# Side-chain chemistry at an antibody interface with a DUF1127 protein

A binder to the DUF1127 domain-containing protein from Rhodobacterales faced a mixed chemical problem. The largely helical site placed aromatic and aliphatic side chains among several arginines and a glutamate, so covering its nonpolar surface also meant accommodating charged groups that are costly to remove from water. Variants of an antibody Fv were compared at this site, each against the best design up to that point, termed the parent sequence. All structures and outcomes were predictions from a structural model, plausible but unverified by experiment.

Target sequence: MTLSNILHVPFAENRFDAFRQEMRARYGAWKVYRQTRDELGALSDRELNDLGLHRSGIRAVALEAAYGN

Starting Fv: VH: EVQLVESGGGLVQPGGSLRLSCAASGFTFSDYEMNWVRQAPGKGLEWVGEIGNKAYRYTTHYAESVKGRFTISRDDSKNSLYLQMNSLKTEDTAVYYCARQPPEPDPPGVTLDNAMPWGQGTTVTVSS VL: DIVMTQTPLSLSVTPGQPASISCKSSQSIKNYPSGESLNWVLQKPGQSPQRLIYEISKRDSGVPDRFSGSGSGTDFTLKISRVEAEDVGVYYCMQDITGWTFGQGTKLEIK

Predicted starting complex, target first:
Amino acid sequence: MTLSNILHVPFAENRFDAFRQEMRARYGAWKVYRQTRDELGALSDRELNDLGLHRSGIRAVALEAAYGN
Amino acid sequence: EVQLVESGGGLVQPGGSLRLSCAASGFTFSDYEMNWVRQAPGKGLEWVGEIGNKAYRYTTHYAESVKGRFTISRDDSKNSLYLQMNSLKTEDTAVYYCARQPPEPDPPGVTLDNAMPWGQGTTVTVSS
Amino acid sequence: DIVMTQTPLSLSVTPGQPASISCKSSQSIKNYPSGESLNWVLQKPGQSPQRLIYEISKRDSGVPDRFSGSGSGTDFTLKISRVEAEDVGVYYCMQDITGWTFGQGTKLEIK
């Protein structure tokens, strides 16, 4: 950016980078949720039962995997 | 405007059957899981059961008090939720509500519809 | 499976005074995004239930800031900083993680 080359604004860029990192972390957690939900959802009822799961429990497992930390 | 409207309530004898409907509008019905909740006269709220959307293959889950007697179904093409009630008992007398499950997590930066709309209820009376 | 126990079951409050309702769960409630957590639901006289608080402490749209939720684990609290006449009704705590489970309800009345 032409204006950024003239002015040094390390404080504003540092806060913008922290915001970007937070949004990436949120997007990463959401991706884990969706992948877990979709992968378990693609299993048959028998395959879920082999894992000790019922289809009604998929959402809770996906939420724990994504946000359980 | 998001709306849920129950219908099909009425007077039925013990051992009888009744089918309730819930008509949904103002949101993409097929994206949401749905619930039935009932309230006996003068009593608190009691969950009846849930039905998942297509992502959960429309799986159902019921309260023990209704398992084997009640069946939840949905027709996404008609934006409708149903409750088939069989082998009715006097303790099934209640106002029956449909309610939308809160939405699943959305990607960051997406505006979420976090509302939990409820219908106005339909009354089922099971009496001789 | 999860039992939700509310106290008190009935509450009579002078307008302008605070009110506090406790909810205890038989199992730990995890606070997940998108409603897989602890909620507070109000049913005003003659009306359908309406959610007030989701994810333990987040207010639904249009809910006044005099309502606040707090808690973690198995112990949760709904507080009304200044009760108004429109706040009368029955308050339920509710988990929505594994099916829905409601507390017994707390009836709030105005003295």

Residues were numbered sequentially along each chain rather than by an antibody convention. Binder residues are labelled heavy or light.

## 1. Heavy Y56I

The complex bearing heavy Y56I was predicted to be looser than that of the parent sequence. In CDR-H2, heavy Tyr56 had hydrogen-bonded to target Tyr33 and lain against target Arg37, Ile58 and Arg59. The variant could not be placed reliably, but isoleucine lacks both the hydroxyl and the broad ring that probably supported those contacts.

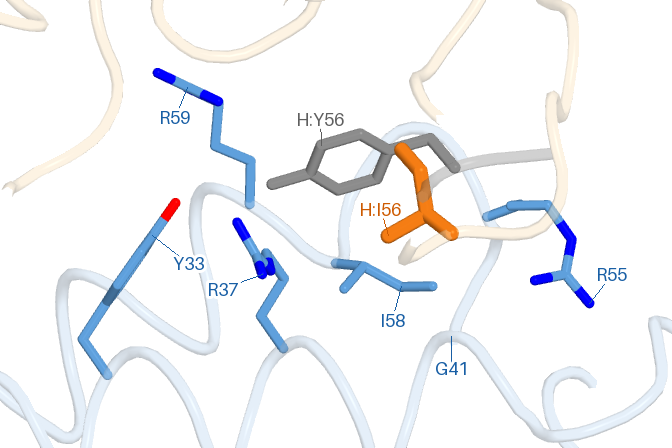
Heavy Y56I, with the old side chain in gray, the new one in orange, and target Tyr33, Arg37, Ile58 and Arg59 among the residues in blue. Each close-up shows one of several predicted models, with close polar atoms joined by dashes; the description keeps to bonds found in a majority of the models.

## 2. Heavy Y56E

Once heavy Y56E was in the sequence, predicted affinity was lower. Glutamate might have paired with the nearby target arginines, yet no dependable binding geometry emerged. Together, the two substitutions suggested that neither hydrophobicity nor complementary charge alone could replace the tyrosine.

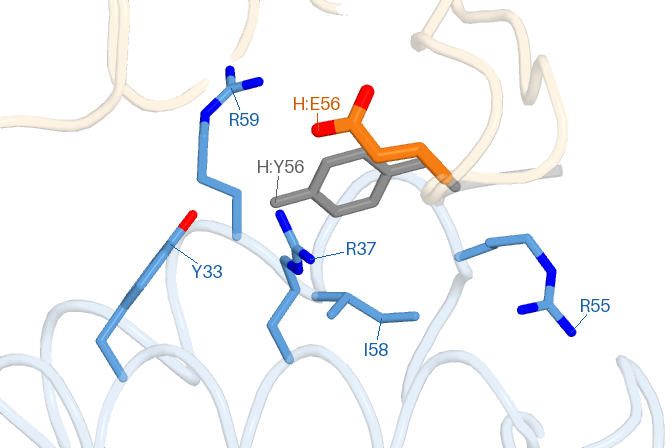
Heavy Y56E, laid onto the earlier design's pose beside target Tyr33, Arg37, Ile58 and Arg59.

## 3. Light Y32E

For light Y32E, the prediction was that binding fell. Light Tyr32, in CDR-L1, had rested against target Leu63, Glu64 and Tyr67 and hydrogen-bonded to that glutamate. The new arrangement was uncertain, but a carboxylate would be expected to repel target Glu64 and cover its nonpolar neighbours poorly.

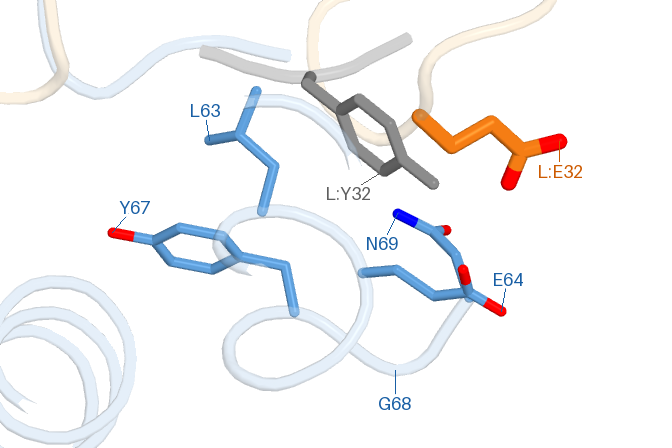
Light Y32E with target Leu63, Glu64 and Tyr67.

## 4. Heavy P107I

The computed effect of heavy P107I was unfavorable for binding. This CDR-H3 proline had nestled against target Tyr27 and Trp30, and the variant gave no trustworthy model. Proline sits well on aromatic faces and restricts the backbone, so isoleucine may have preserved nonpolar character while sacrificing shape.

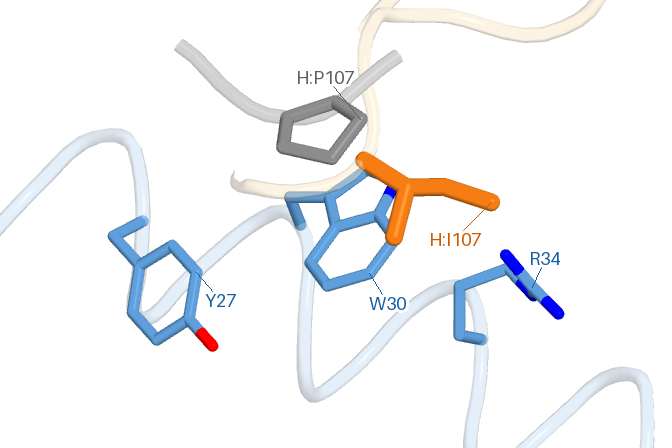
Heavy P107I, superimposed on the earlier design's pose with target Tyr27, Trp30 and Arg34.

## 5. Heavy G109A

The mutation heavy G109A weakened predicted binding relative to the parent sequence. Heavy Gly109 had made no persistent contact with the target, and the variant's placement was unresolved, so contacts did not explain the result. CDR-H3 possibly needed a backbone conformation more accessible to glycine.

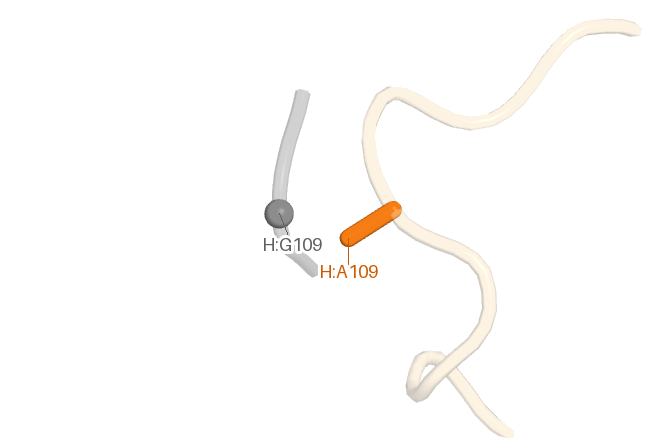
Heavy G109A, with no target residue near enough to be drawn.

## 6. Light E36T

The complex bearing light E36T was predicted to be tighter, and the mutation was carried forward. Light Glu36, in CDR-L1, had formed a salt bridge with target Arg59 and leaned on that residue and target Leu63, whereas threonine made no lasting contact in this design.

Elsewhere, heavy Ala55 came against target Arg37, and light Ile97 gained a backbone hydrogen bond to target Arg59 and contact with target Ala60. Heavy Arg57 and heavy Thr59 lost their packing against target Arg55 and Ser56, respectively. The benefit may have come from this resettling, or from relieving a crowding of acidic groups around target Arg59, which heavy Glu33 also engaged.

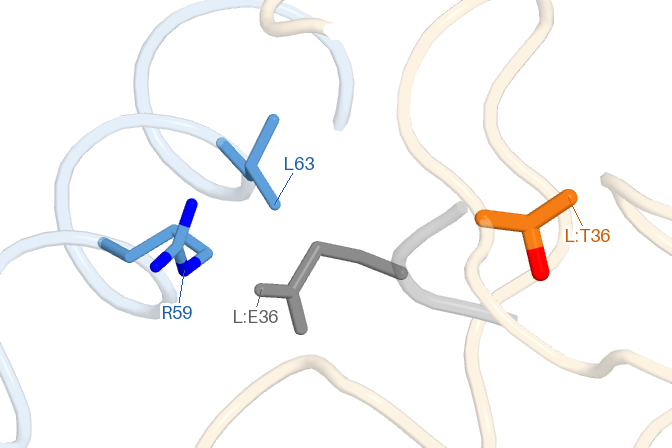
Light E36T with target Arg59 and Leu63.

## 7. Light T98E

With light T98E added to the new parent sequence, expected affinity was lower. Light Thr98, in CDR-L3, had only grazed target Ala60, and the variant had no well-defined pose. So marginal a contact explained little, although an alanine side chain offers nothing to offset the desolvation of a carboxylate.

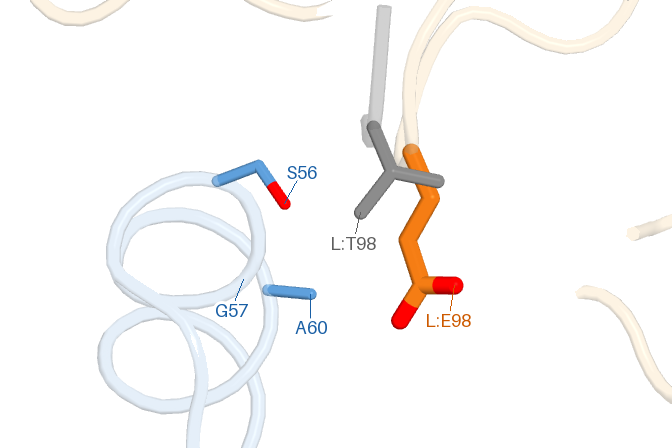
Light T98E with target Ser56, Gly57 and Ala60.

## 8. Heavy R57I

For heavy R57I, modelled binding went down. Heavy Arg57, in CDR-H2, had lain over target Gly41 and hydrogen-bonded to its backbone. No reliable structure was obtained, but the shorter, branched isoleucine side chain cannot donate such a bond, which plausibly contributed.

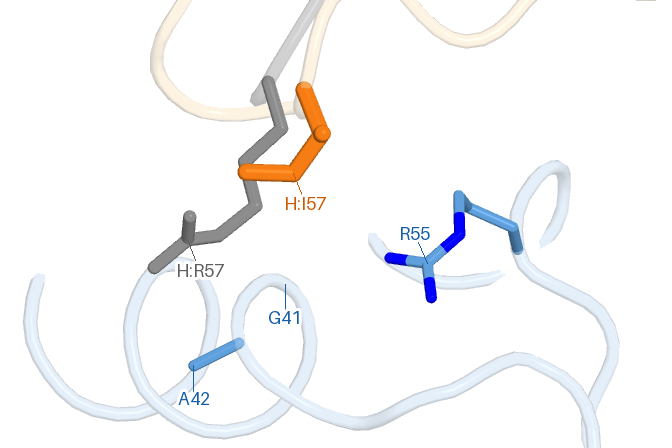
Heavy R57I with target Gly41, Ala42 and Arg55.

## 9. Heavy D106A

The predicted effect of heavy D106A was favorable, and it joined light E36T in the parent sequence. Aspartate and alanine alike only brushed target Trp30, so the contacts left the gain unexplained. Removing a charge beside an aromatic surface may have lowered the cost of desolvation, or alanine may have better suited the proline-rich CDR-H3.

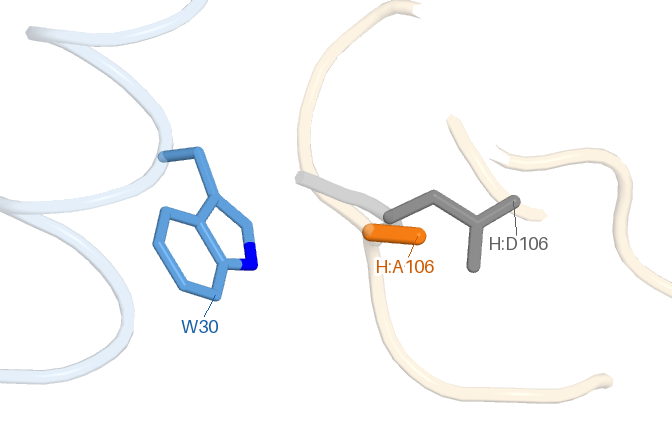
Heavy D106A with target Trp30.

## 10. Heavy E104K

The mutation heavy E104K greatly weakened computed binding. Heavy Glu104, in CDR-H3, had hydrogen-bonded to target Tyr33 and formed a salt bridge with target Arg37, packing against both. The variant could not be positioned with confidence, but charge reversal presumably turned attraction to the arginine into repulsion and removed a hydrogen-bond acceptor.

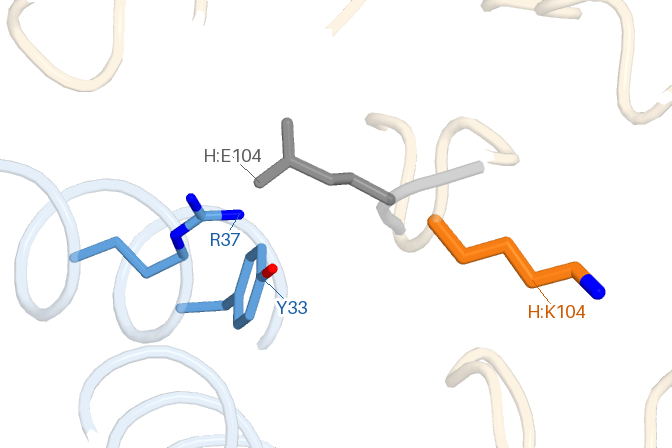
Heavy E104K with target Tyr33 and Arg37.

## 11. Heavy Q101E

The complex bearing heavy Q101E was modelled as looser than that of the parent sequence. Heavy Gln101, in CDR-H3, had scarcely reached target Arg59, and glutamate formed a salt bridge with it. However, heavy Glu50 lost its own bridge to that arginine, and heavy Arg57 ceased to pack against target Gly41. The added acid apparently competed for a partner that was already occupied.

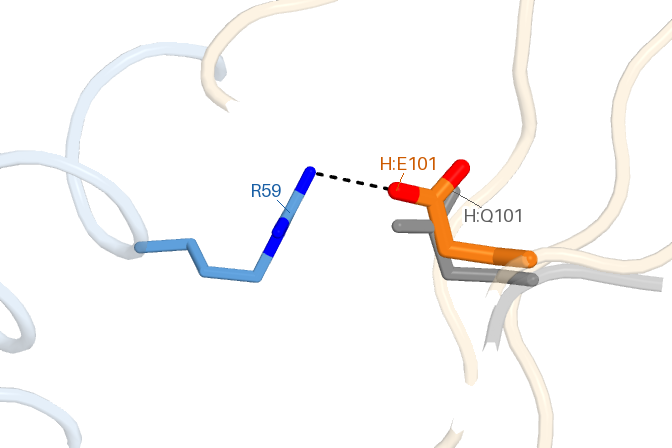
Heavy Q101E with target Arg59.

## 12. Light P33F

Once light P33F was introduced, predicted affinity was much lower. Light Pro33, in CDR-L1, had sat against target Tyr67. Phenylalanine can stack with tyrosine, but no credible pose resulted, perhaps because the ring was too large or the loop lost its shape.

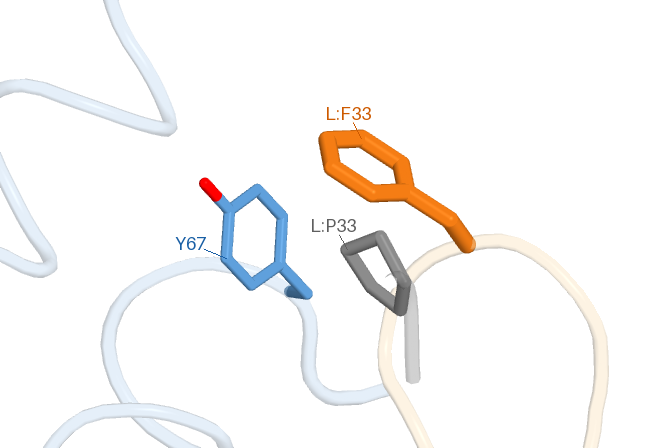
Light P33F with target Tyr67.

## 13. Light P33I

For light P33I, the prediction was reduced binding. Isoleucine retained the contact with target Tyr67, so touching that ring was evidently insufficient. Both replacements were consistent with a need for proline's backbone constraint, with an additional penalty for the bulkier phenylalanine.

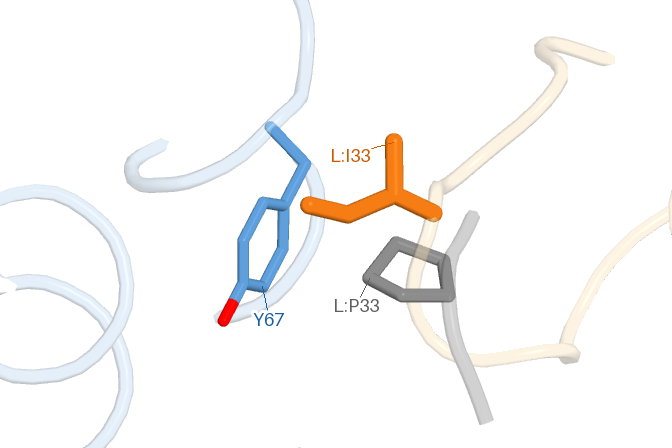
Light P33I with target Tyr67.

## 14. Heavy P105F

The modelled effect of heavy P105F was strongly unfavorable. Heavy Pro105, in CDR-H3, had fitted among target Tyr33, Leu63 and Tyr67 while its backbone hydrogen-bonded to target Trp30. The variant's geometry remained uncertain, but phenylalanine probably overfilled this recess and may have displaced the backbone as well.

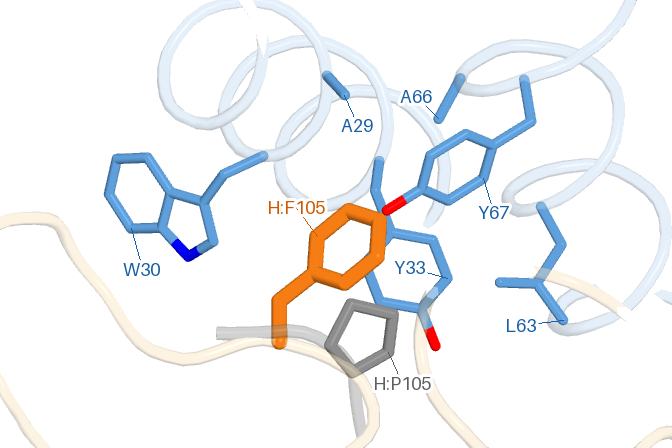
Heavy P105F with target Trp30, Tyr33, Leu63 and Tyr67.

## 15. Heavy R57F

The mutation heavy R57F weakened expected binding relative to the parent sequence. Phenylalanine still covered target Gly41 and removed a positive charge close to target Arg55. However, the hydrogen bond to the glycine backbone disappeared, and heavy Tyr56 lost contact with target Ile58. As with isoleucine, the inference was that arginine's hydrogen bonding outweighed any repulsion it incurred.

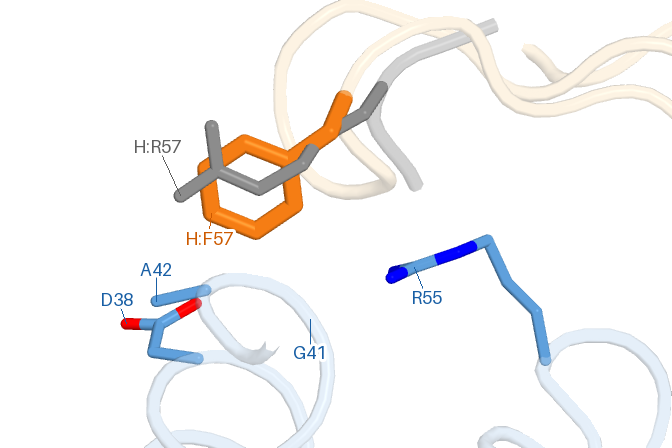
Heavy R57F with target Asp38, Gly41, Ala42 and Arg55.

## 16. Heavy E33W

The complex bearing heavy E33W was predicted to be far tighter, and the mutation was retained. In CDR-H1, the salt bridge from heavy Glu33 to target Arg59 gave way to tryptophan packing against target Ser56 and Arg59. Heavy Thr59 regained contact with target Ser56 and hydrogen-bonded to its backbone, while heavy Arg57 shifted its packing from target Gly41 to target Arg55. Heavy Ala55 and light Ile97 no longer packed against target Arg37 and Ala60, respectively.

An indole offers a broad, electron-rich face to an arginine. Since heavy Glu50 still supplied a countercharge, covering target Arg59 was probably worth more than another acid.

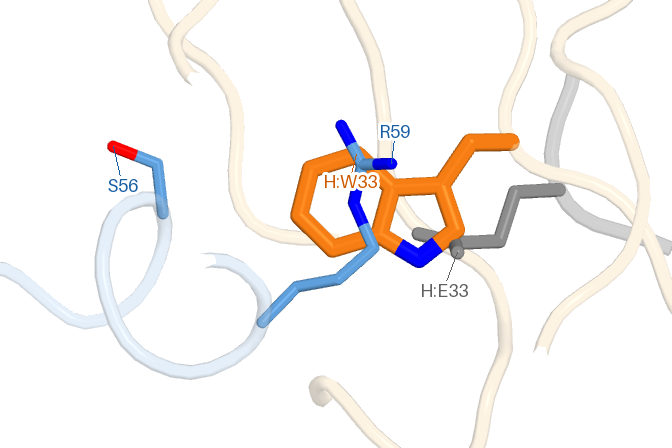
Heavy E33W with target Ser56 and Arg59.

## 17. Heavy T59R

Once heavy T59R was in the sequence, computed affinity was far lower. Heavy Thr59, in CDR-H2, had contacted target Arg55 and Ser56 and hydrogen-bonded to the serine backbone. Arginine kept only the contact with target Arg55, and heavy Trp33 also parted from target Ser56, although light Lys30 gained packing against target Glu64. A long cation beside a target arginine probably disrupted a fit suited to a small polar residue.

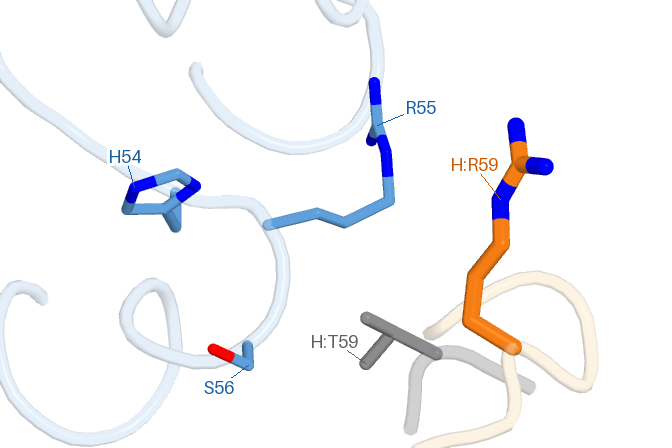
Heavy T59R with target His54, Arg55 and Ser56.

## Preferences of the site

The best design combined light E36T + heavy D106A + heavy E33W and was predicted to bind far better than the starting Fv.

Final sequence: VH: EVQLVESGGGLVQPGGSLRLSCAASGFTFSDYWMNWVRQAPGKGLEWVGEIGNKAYRYTTHYAESVKGRFTISRDDSKNSLYLQMNSLKTEDTAVYYCARQPPEPAPPGVTLDNAMPWGQGTTVTVSS VL: DIVMTQTPLSLSVTPGQPASISCKSSQSIKNYPSGTSLNWVLQKPGQSPQRLIYEISKRDSGVPDRFSGSGSGTDFTLKISRVEAEDVGVYYCMQDITGWTFGQGTKLEIK

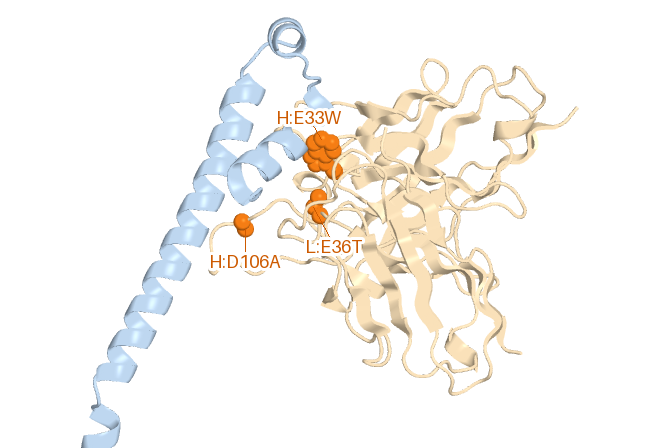
The whole final complex, with the target in pale blue, the binder in pale orange and the side chains that differ from the start as orange spheres.

Around target Arg59, the predictions favored aromatic cover from heavy Trp33 and heavy Tyr56, a countercharge from heavy Glu50, and neutral residues at light 36 and heavy 101. Elsewhere they favored specific polar partners: heavy Glu104 for target Tyr33 and Arg37, heavy Arg57 for the backbone of target Gly41, and the compact heavy Thr59 for target Ser56. The nonpolar surface formed by target Tyr27, Trp30, Leu63 and Tyr67 was best served by light Tyr32 and by prolines at heavy 105, heavy 107 and light 33. Within CDR-H3, alanine was preferred at heavy 106 and glycine at heavy 109.

The predictions disfavored enlarging those prolines, exchanging the contact tyrosines for non-aromatic residues, making heavy 57 nonpolar, and placing cations at heavy 59 or heavy 104. They also argued against an acid at light 98 or extra acids around target Arg59, where a new salt bridge could simply displace an existing one.